The surface covered by the nanobody spanned helices, strands and loops of small ribosomal subunit protein bS16c, and presented a mixture of charged, polar and aromatic side chains. All structures and binding outcomes described here were predicted by computer, and none was measured.

Target sequence: MLKIRLKRIGRRGMPSYRVVVMRSQTRRDGKAIEDLGFYNPISKQCVINKERIKVRLSQGAQMTETVKYLYEVKA

Starting nanobody sequence: EVKLVESGGGLVQPGGSLRLSCAASGFTDSIFIMGWYRQTPGKQRDLVADIFIDGGARYGDSVKGRFTISRDNTKNTVYLQMNSLKPEDTAVYYCAAKTIDGDYYSYWGQGTQVTVSS

Predicted complex (target, then binder):
Amino acid sequence: MLKIRLKRIGRRGMPSYRVVVMRSQTRRDGKAIEDLGFYNPISKQCVINKERIKVRLSQGAQMTETVKYLYEVKA
Amino acid sequence: EVKLVESGGGLVQPGGSLRLSCAASGFTDSIFIMGWYRQTPGKQRDLVADIFIDGGARYGDSVKGRFTISRDNTKNTVYLQMNSLKPEDTAVYYCAAKTIDGDYYSYWGQGTQVTVSS
């Protein structure tokens, strides 16, 4: 099963995140299949590719709660 | 280890107010979402309110305008100010937290009882 989730790319005190497609059994530090965007909670920058997310959802991918918030509220 | 400790529950008359607090400890990653769910016997837990690390908040329809959620990221503590309480708000209120990796897991407190009765 595919998941659309946040993957941390920043350091402690400077968090930033990629929005990525990963297999559900992949470890949290494992390889992403597709990069769908970026979120920085300090600057509040949120850039996500909603069209690609819709495609992945139609293919059976599931958003995590954190991605769903960004998709519905921020973007 | 990871702990969420709720406080501030109790008995209050209709129209009254309560402030719930939940202190988180033992987390090694940033807590992305903190929030409150409530449950009455025989029913599932319902979202009351949650708040993201950046301050964005969501509210359940039945509490919108009456409840206010806030968080202090330096203390990893979330607050719920409950005003204009109604008997329908009577429930066990659970603190919840989710980290980025906690998208596989949610963390829950033990719950605090809120009773609105005359």

Residues were numbered sequentially along each chain, not by an antibody scheme. Each mutant was compared with its parent sequence, the best design up to that point.

The first mutant changed binder aspartate 29 to tyrosine in CDR1, and isoleucine 100 to aspartate and tyrosine 104 to asparagine in CDR3. The starting nanobody had no reliable placement on the target, so the original residues had no assignable contacts. The changes left predicted affinity about the same. The mutant could not be placed either, and the parent sequence was kept.

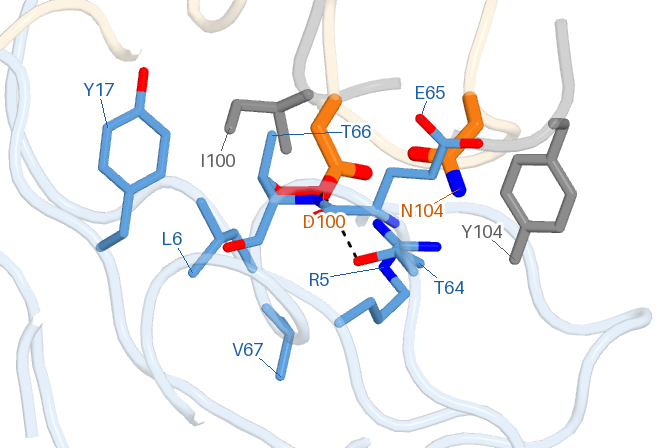
Isoleucine 100 to aspartate and tyrosine 104 to asparagine near target Leu6, Tyr17 and Thr66, with old side chains gray, new ones orange and target residues blue. The close-ups each come from a single predicted structure, whose polar contacts are dashed; a bond that most other predictions lack is treated as absent in the text.

Serine 30 to aspartate (CDR1), glycine 56 to asparagine (CDR2) and aspartate 101 to tyrosine (CDR3) were made in the same unplaced nanobody. This variant was predicted to be better able to bind, and became the parent sequence. A defined pose emerged, in which binder Asp30 formed a salt bridge with target Arg8 and a hydrogen bond with target Tyr17, resting against both. Binder Asn56 hydrogen-bonded to target Tyr69, and binder Tyr101 lay against target Arg28. An acid and an aromatic ring plausibly suited these arginines, although no mutation could be credited alone.

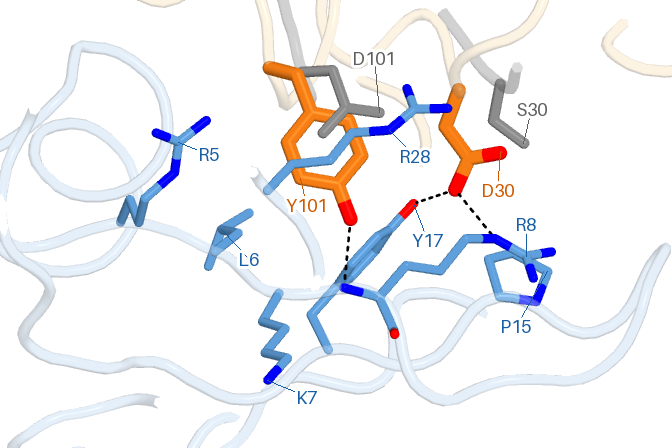
Aspartate 101 to tyrosine and serine 30 to aspartate, with target Arg8, Tyr17 and Arg28.

Phenylalanine 32 to leucine replaced a CDR1 ring that touched target Leu6, Tyr39, Thr66 and Tyr69. With leucine in place, the modelled binder appeared to underperform the parent sequence. Its position became uncertain, suggesting that a smaller, branched side chain could not fill the space occupied by the ring, despite being hydrophobic too.

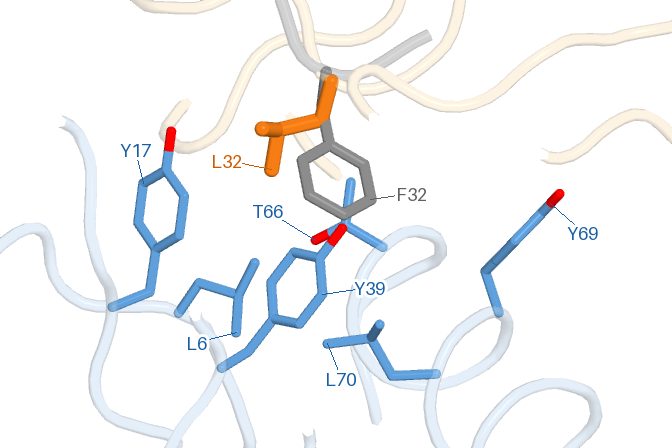
Phenylalanine 32 to leucine, with target Leu6, Tyr39, Thr66 and Tyr69.

The next mutant combined phenylalanine 52 to asparagine in CDR2 with threonine 99 to aspartate and glycine 102 to serine in CDR3. Binder Phe52 had rested on target Tyr69, Thr99 had grazed target Thr66, and Gly102 had no consistent partner. The changes increased predicted affinity, and all three were carried forward. Binder Asn52 kept the contact with target Tyr69 and added a hydrogen bond, while Asp99 only brushed target Arg28 and Ser102 made no lasting contact.

The pose also shifted. Binder Phe27 met target Arg12, and binder Asp29 switched its salt bridge from target Arg28 to Arg8 and hydrogen-bonded to the target Gly13 backbone. Binder Asp30 and Phe32 lost their packing against target Arg8 and Leu6, respectively. The gain may have come from the new bond to Tyr69, the reseating of CDR1, or both.

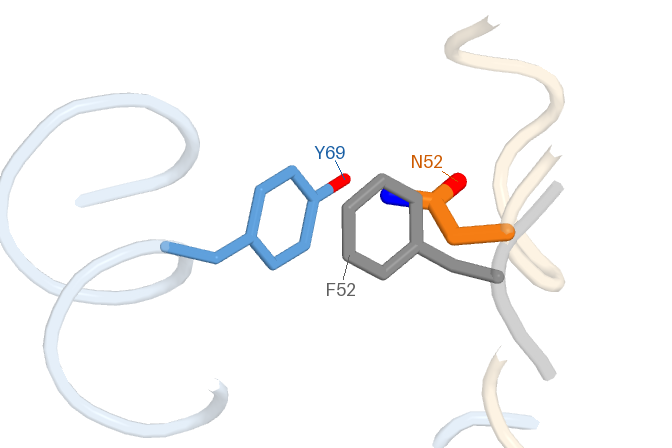
Phenylalanine 52 to asparagine beside target Tyr69.

Aspartate 30 to tyrosine, isoleucine 53 to threonine and aspartate 103 to lysine altered all three binder loops. Asp30 had engaged target Arg8 and Tyr17, Ile53 had touched target Tyr39 and Pro41, and Asp103 had hydrogen-bonded to the backbone of target Glu65 despite their like charges. The variant was expected to be far less able to bind. No dependable pose remained. Lysine might have complemented Glu65, but any such benefit was probably outweighed by the loss of a salt bridge or of nonpolar contact.

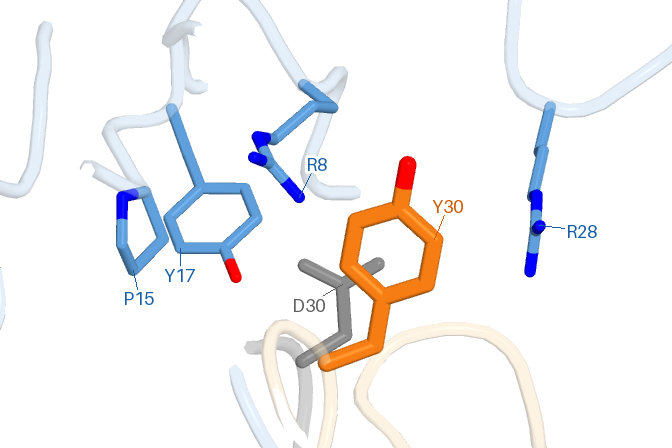
Aspartate 30 to tyrosine, laid onto the earlier design's pose, with target Arg8 and Tyr17.

In CDR3, isoleucine 100 to proline accompanied serine 102 to arginine and aspartate 103 to asparagine. Binder Ile100 had nestled among target Leu6, Tyr17, Tyr39 and Thr66, with a backbone hydrogen bond to Thr66. Binder Ser102 had no regular partner, and Asp103 had bonded to target Glu65. With these mutations, the binder fell far below the parent sequence in the predictions. It could not be placed reliably. Proline restricts the backbone and lacks an amide hydrogen, making it a plausible cause, though it was not tested alone.

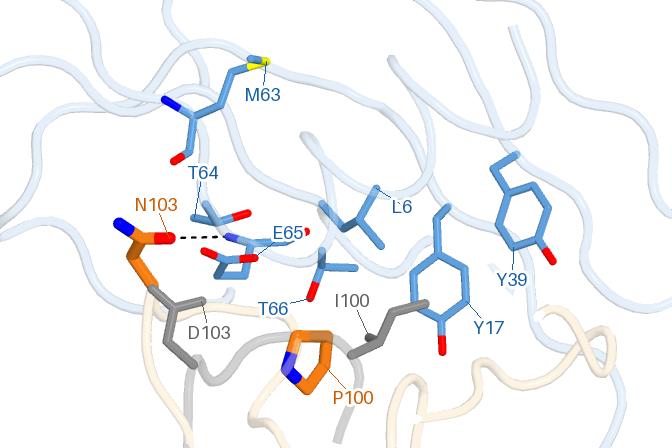
Isoleucine 100 to proline and aspartate 103 to asparagine, with target Leu6, Tyr39, Glu65 and Thr66.

Asparagine 56 to leucine, lysine 98 to tyrosine and tyrosine 101 to aspartate were introduced together. In the binder, Asn56 had hydrogen-bonded to target Tyr69, Lys98 in CDR3 had formed a salt bridge with target Glu65, and Tyr101 had lain against target Tyr17 and Arg28. The changes greatly decreased computed affinity. In a shifted pose, Leu56 touched target Tyr69, and Tyr98 touched target Glu65 and Thr66. Asp101 paired with target Arg8, contacted target Arg28 and made a backbone hydrogen bond to target Arg5. Binder Phe32 and Ile33 gained packing, but Phe27 left target Arg12, and Asp30 lost its bonds to target Arg8 and Tyr17. The new contacts apparently did not make up for those displaced.

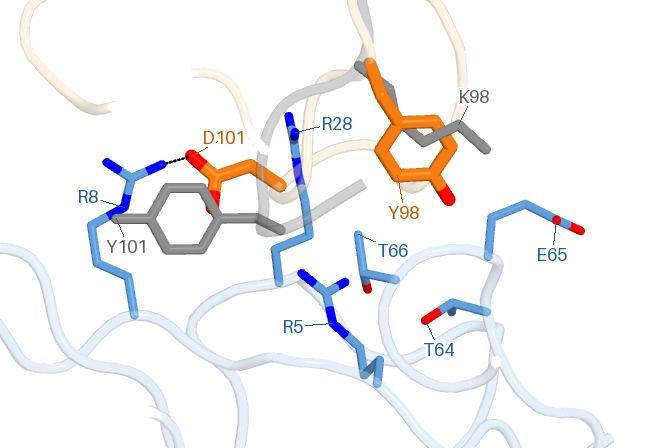
Tyrosine 101 to aspartate and lysine 98 to tyrosine, with the old binder laid onto the new pose beside target Arg5, Arg8, Glu65 and Thr66.

Aspartate 54 to serine altered a CDR2 residue that hydrogen-bonded to target Tyr39 and Tyr69 and formed salt bridges with target Lys44 and Lys74. This variant was predicted to leave the nanobody far less able to bind. No clear pose was found. Serine, short and neutral, presumably could not replace a carboxylate positioned among lysines and tyrosine hydroxyls.

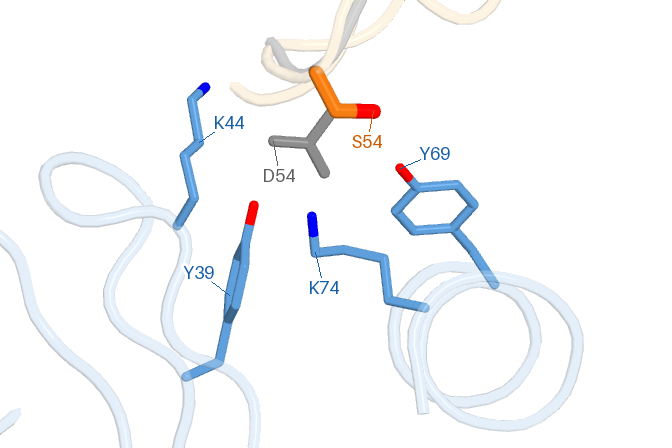
Aspartate 54 to serine, laid onto the earlier design's pose, with target Tyr39, Lys44, Tyr69 and Lys74.

Phenylalanine 27 to leucine changed the CDR1 residue lying against target Arg12. With leucine there, the modelled binder appeared to underperform the parent sequence. Binder Leu27 scarcely reached the arginine, which suggested that a flat aromatic face was the better partner for its positively charged side chain.

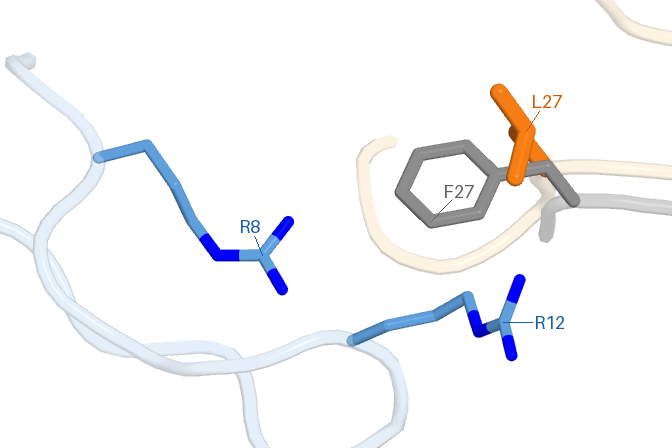
Phenylalanine 27 to leucine, with target Arg8 and Arg12.

Aspartate 54 to glutamate was combined with serine 102 to tyrosine and aspartate 103 to tyrosine. Binder Asp54 had occupied the target's cluster of lysines and tyrosines, Ser102 had lacked a stable contact, and Asp103 had bonded to the target Glu65 backbone. The changes sharply decreased predicted affinity. The binder's placement became unreliable. Because glutamate preserved the charge, its extra length may have fitted poorly, although the bulky CDR3 tyrosines could equally have been responsible.

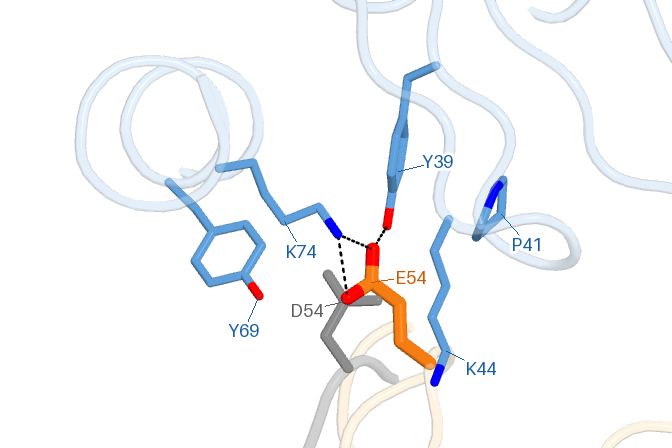
Aspartate 54 to glutamate, with target Tyr39, Lys44, Tyr69 and Lys74.

Lysine 98 to arginine exchanged the CDR3 residue that formed a salt bridge with target Glu65. The variant was expected to be better able to bind, and became the parent sequence. Binder Arg98 hydrogen-bonded to target Thr66 in place of that bridge, and binder Ile53 lost contact with target Tyr39. Arginine's broader head group may have offered better bonding geometry, but the contacts did not clearly explain the gain.

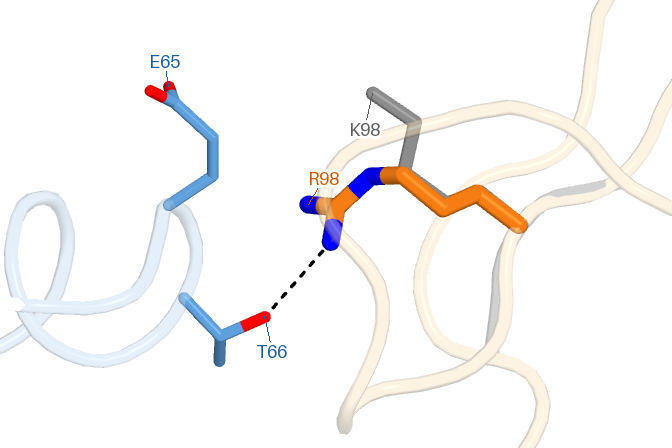
Lysine 98 to arginine, with target Glu65 and Thr66.

Another mutant carried phenylalanine 27 to tryptophan, aspartate 54 to methionine and tyrosine 101 to glutamine. Binder Phe27 had touched target Arg12, Asp54 had engaged the target's lysines and tyrosines, and Tyr101 had lain against target Leu6, Tyr17 and Arg28. With these in place, the binder was predicted to fall far short of the parent sequence. Its pose was unresolved. Removal of the Asp54 carboxylate was a likely contributor, given the earlier serine mutant, and the other effects could not be separated.

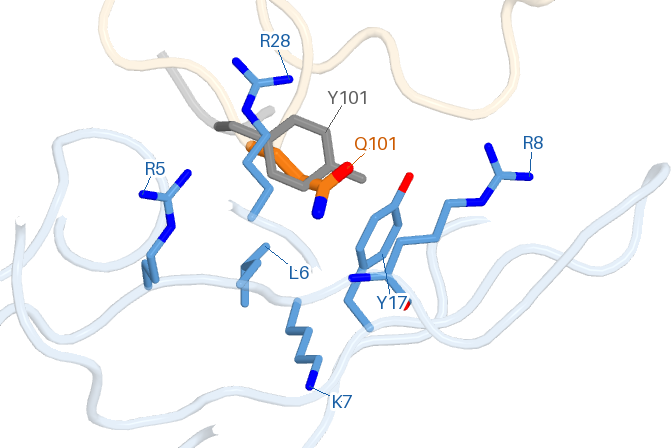
Tyrosine 101 to glutamine, with target Leu6, Tyr17 and Arg28.

Phenylalanine 32 to tyrosine, isoleucine 100 to leucine and aspartate 103 to glutamate followed. Binder Phe32 had contacted target Thr66 and Tyr69, Ile100 had sat among target Leu6, Tyr17, Tyr39 and Thr66, and Asp103 had met target Glu65. The changes greatly decreased modelled affinity. No trustworthy pose was obtained even though each mutation was conservative, implying that exact shape mattered at one or more of these positions.

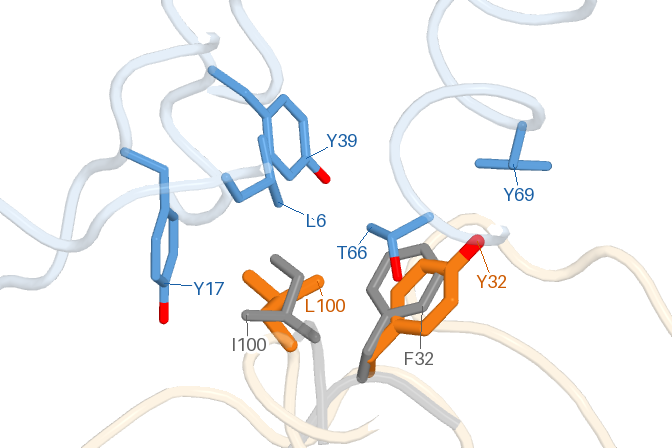
Isoleucine 100 to leucine and phenylalanine 32 to tyrosine, with target Leu6, Tyr17, Tyr39, Thr66 and Tyr69.

Isoleucine 31 to leucine affected a CDR1 residue with no persistent target contact. This variant was predicted to be about as able to bind as the parent sequence, which was retained. Binder Leu31 also lacked a partner, which probably explained the tolerance, although binder Tyr101 lost its contact with target Leu6.

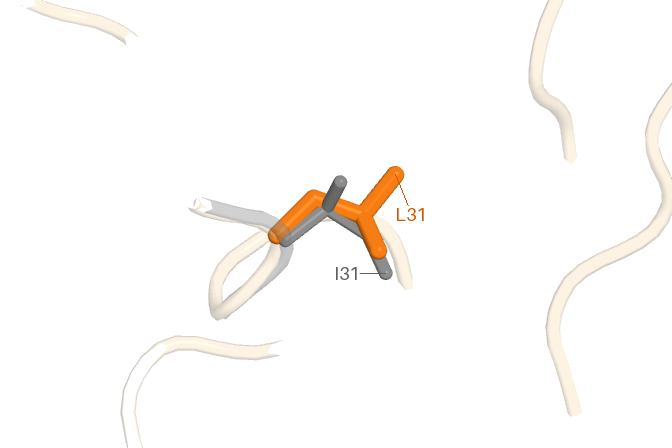
Isoleucine 31 to leucine, with no target residue near enough to be drawn.

Aspartate 29 to glutamate and aspartate 30 to glutamine were joined by arginine 98 to asparagine. Both binder aspartates had formed salt bridges with target Arg8, with Asp29 also contacting target Arg12 and Gly13, and Asp30 target Tyr17. Binder Arg98 had hydrogen-bonded to target Thr66. With these mutations, the modelled binder appeared to trail the parent sequence by a wide margin. It had no settled placement. Lengthening one acid and neutralizing the other may have disrupted the pairing with Arg8, and asparagine may have been too short to reach Thr66.

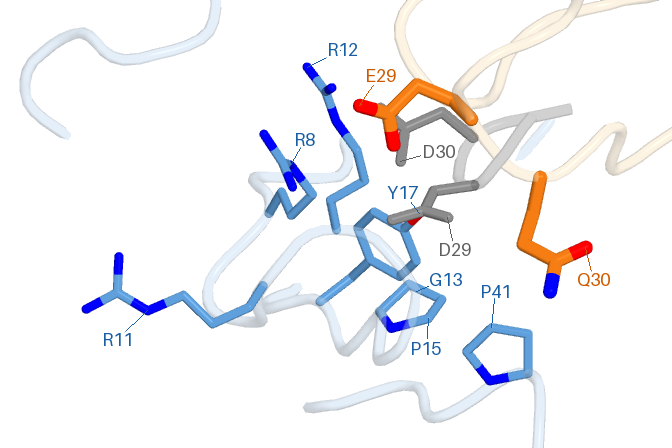
Aspartate 29 to glutamate and aspartate 30 to glutamine, with target Arg8, Arg12, Gly13 and Tyr17.

Isoleucine 53 to methionine was combined with arginine 98 to methionine and aspartate 103 to arginine. These binder residues had contacted target Pro41, Thr66 and Glu65, respectively. The changes greatly decreased predicted affinity. The pose was again uncertain, perhaps because the CDR3 hydrogen bonds were disturbed. As before, a positive charge near target Glu65 did not rescue the combination.

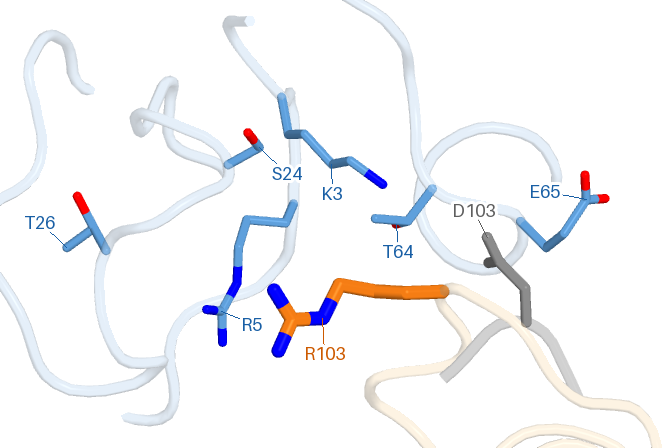
Aspartate 103 to arginine, with target Lys3, Arg5, Thr64 and Glu65.

The best design overall was the mutant that introduced lysine 98 to arginine. It also carried serine 30 to aspartate, phenylalanine 52 to asparagine, glycine 56 to asparagine, threonine 99 to aspartate, aspartate 101 to tyrosine and glycine 102 to serine. It was predicted to bind far better than the starting nanobody, and its interface was modelled with moderate confidence.

Final sequence: EVKLVESGGGLVQPGGSLRLSCAASGFTDDIFIMGWYRQTPGKQRDLVADINIDGNARYGDSVKGRFTISRDNTKNTVYLQMNSLKPEDTAVYYCAARDIYSDYYSYWGQGTQVTVSS

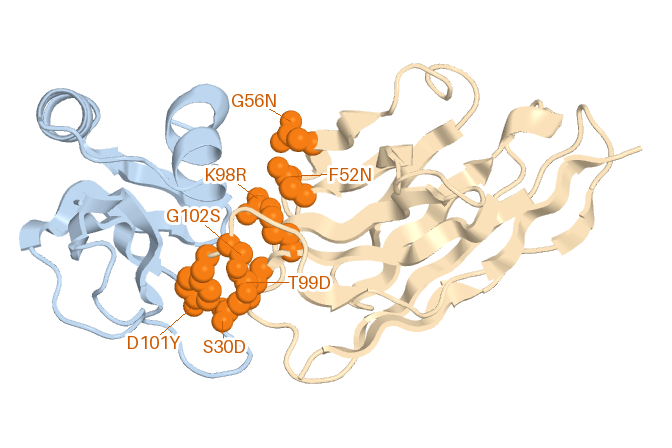
The whole final complex, with the target pale blue, the binder pale orange and side chains that differ from the start as orange spheres.

Overall, the predictions favored short acidic side chains facing the target's basic residues: binder Asp54 against target Lys44 and Lys74, and binder Asp29 and Asp30 against target Arg8. They preferred phenylalanine to leucine at binder position 27, beside target Arg12, and at position 32, beside target Thr66 and Tyr69, and arginine to lysine at binder position 98. Single mutations supported the choices at positions 27, 32, 54 and 98. Evidence from combined mutations also favored isoleucine at binder positions 53 and 100 for nonpolar packing, Tyr101 against target Arg28, and hydrogen bonding by binder Asn56 and Asp103. The predictions argued against removing the Asp54 charge, shrinking the CDR1 rings, or assuming that conservative exchanges at contact positions were harmless. They also suggested caution with proline at binder position 100, and with replacing binder Asp103 merely because it lay near a like charge.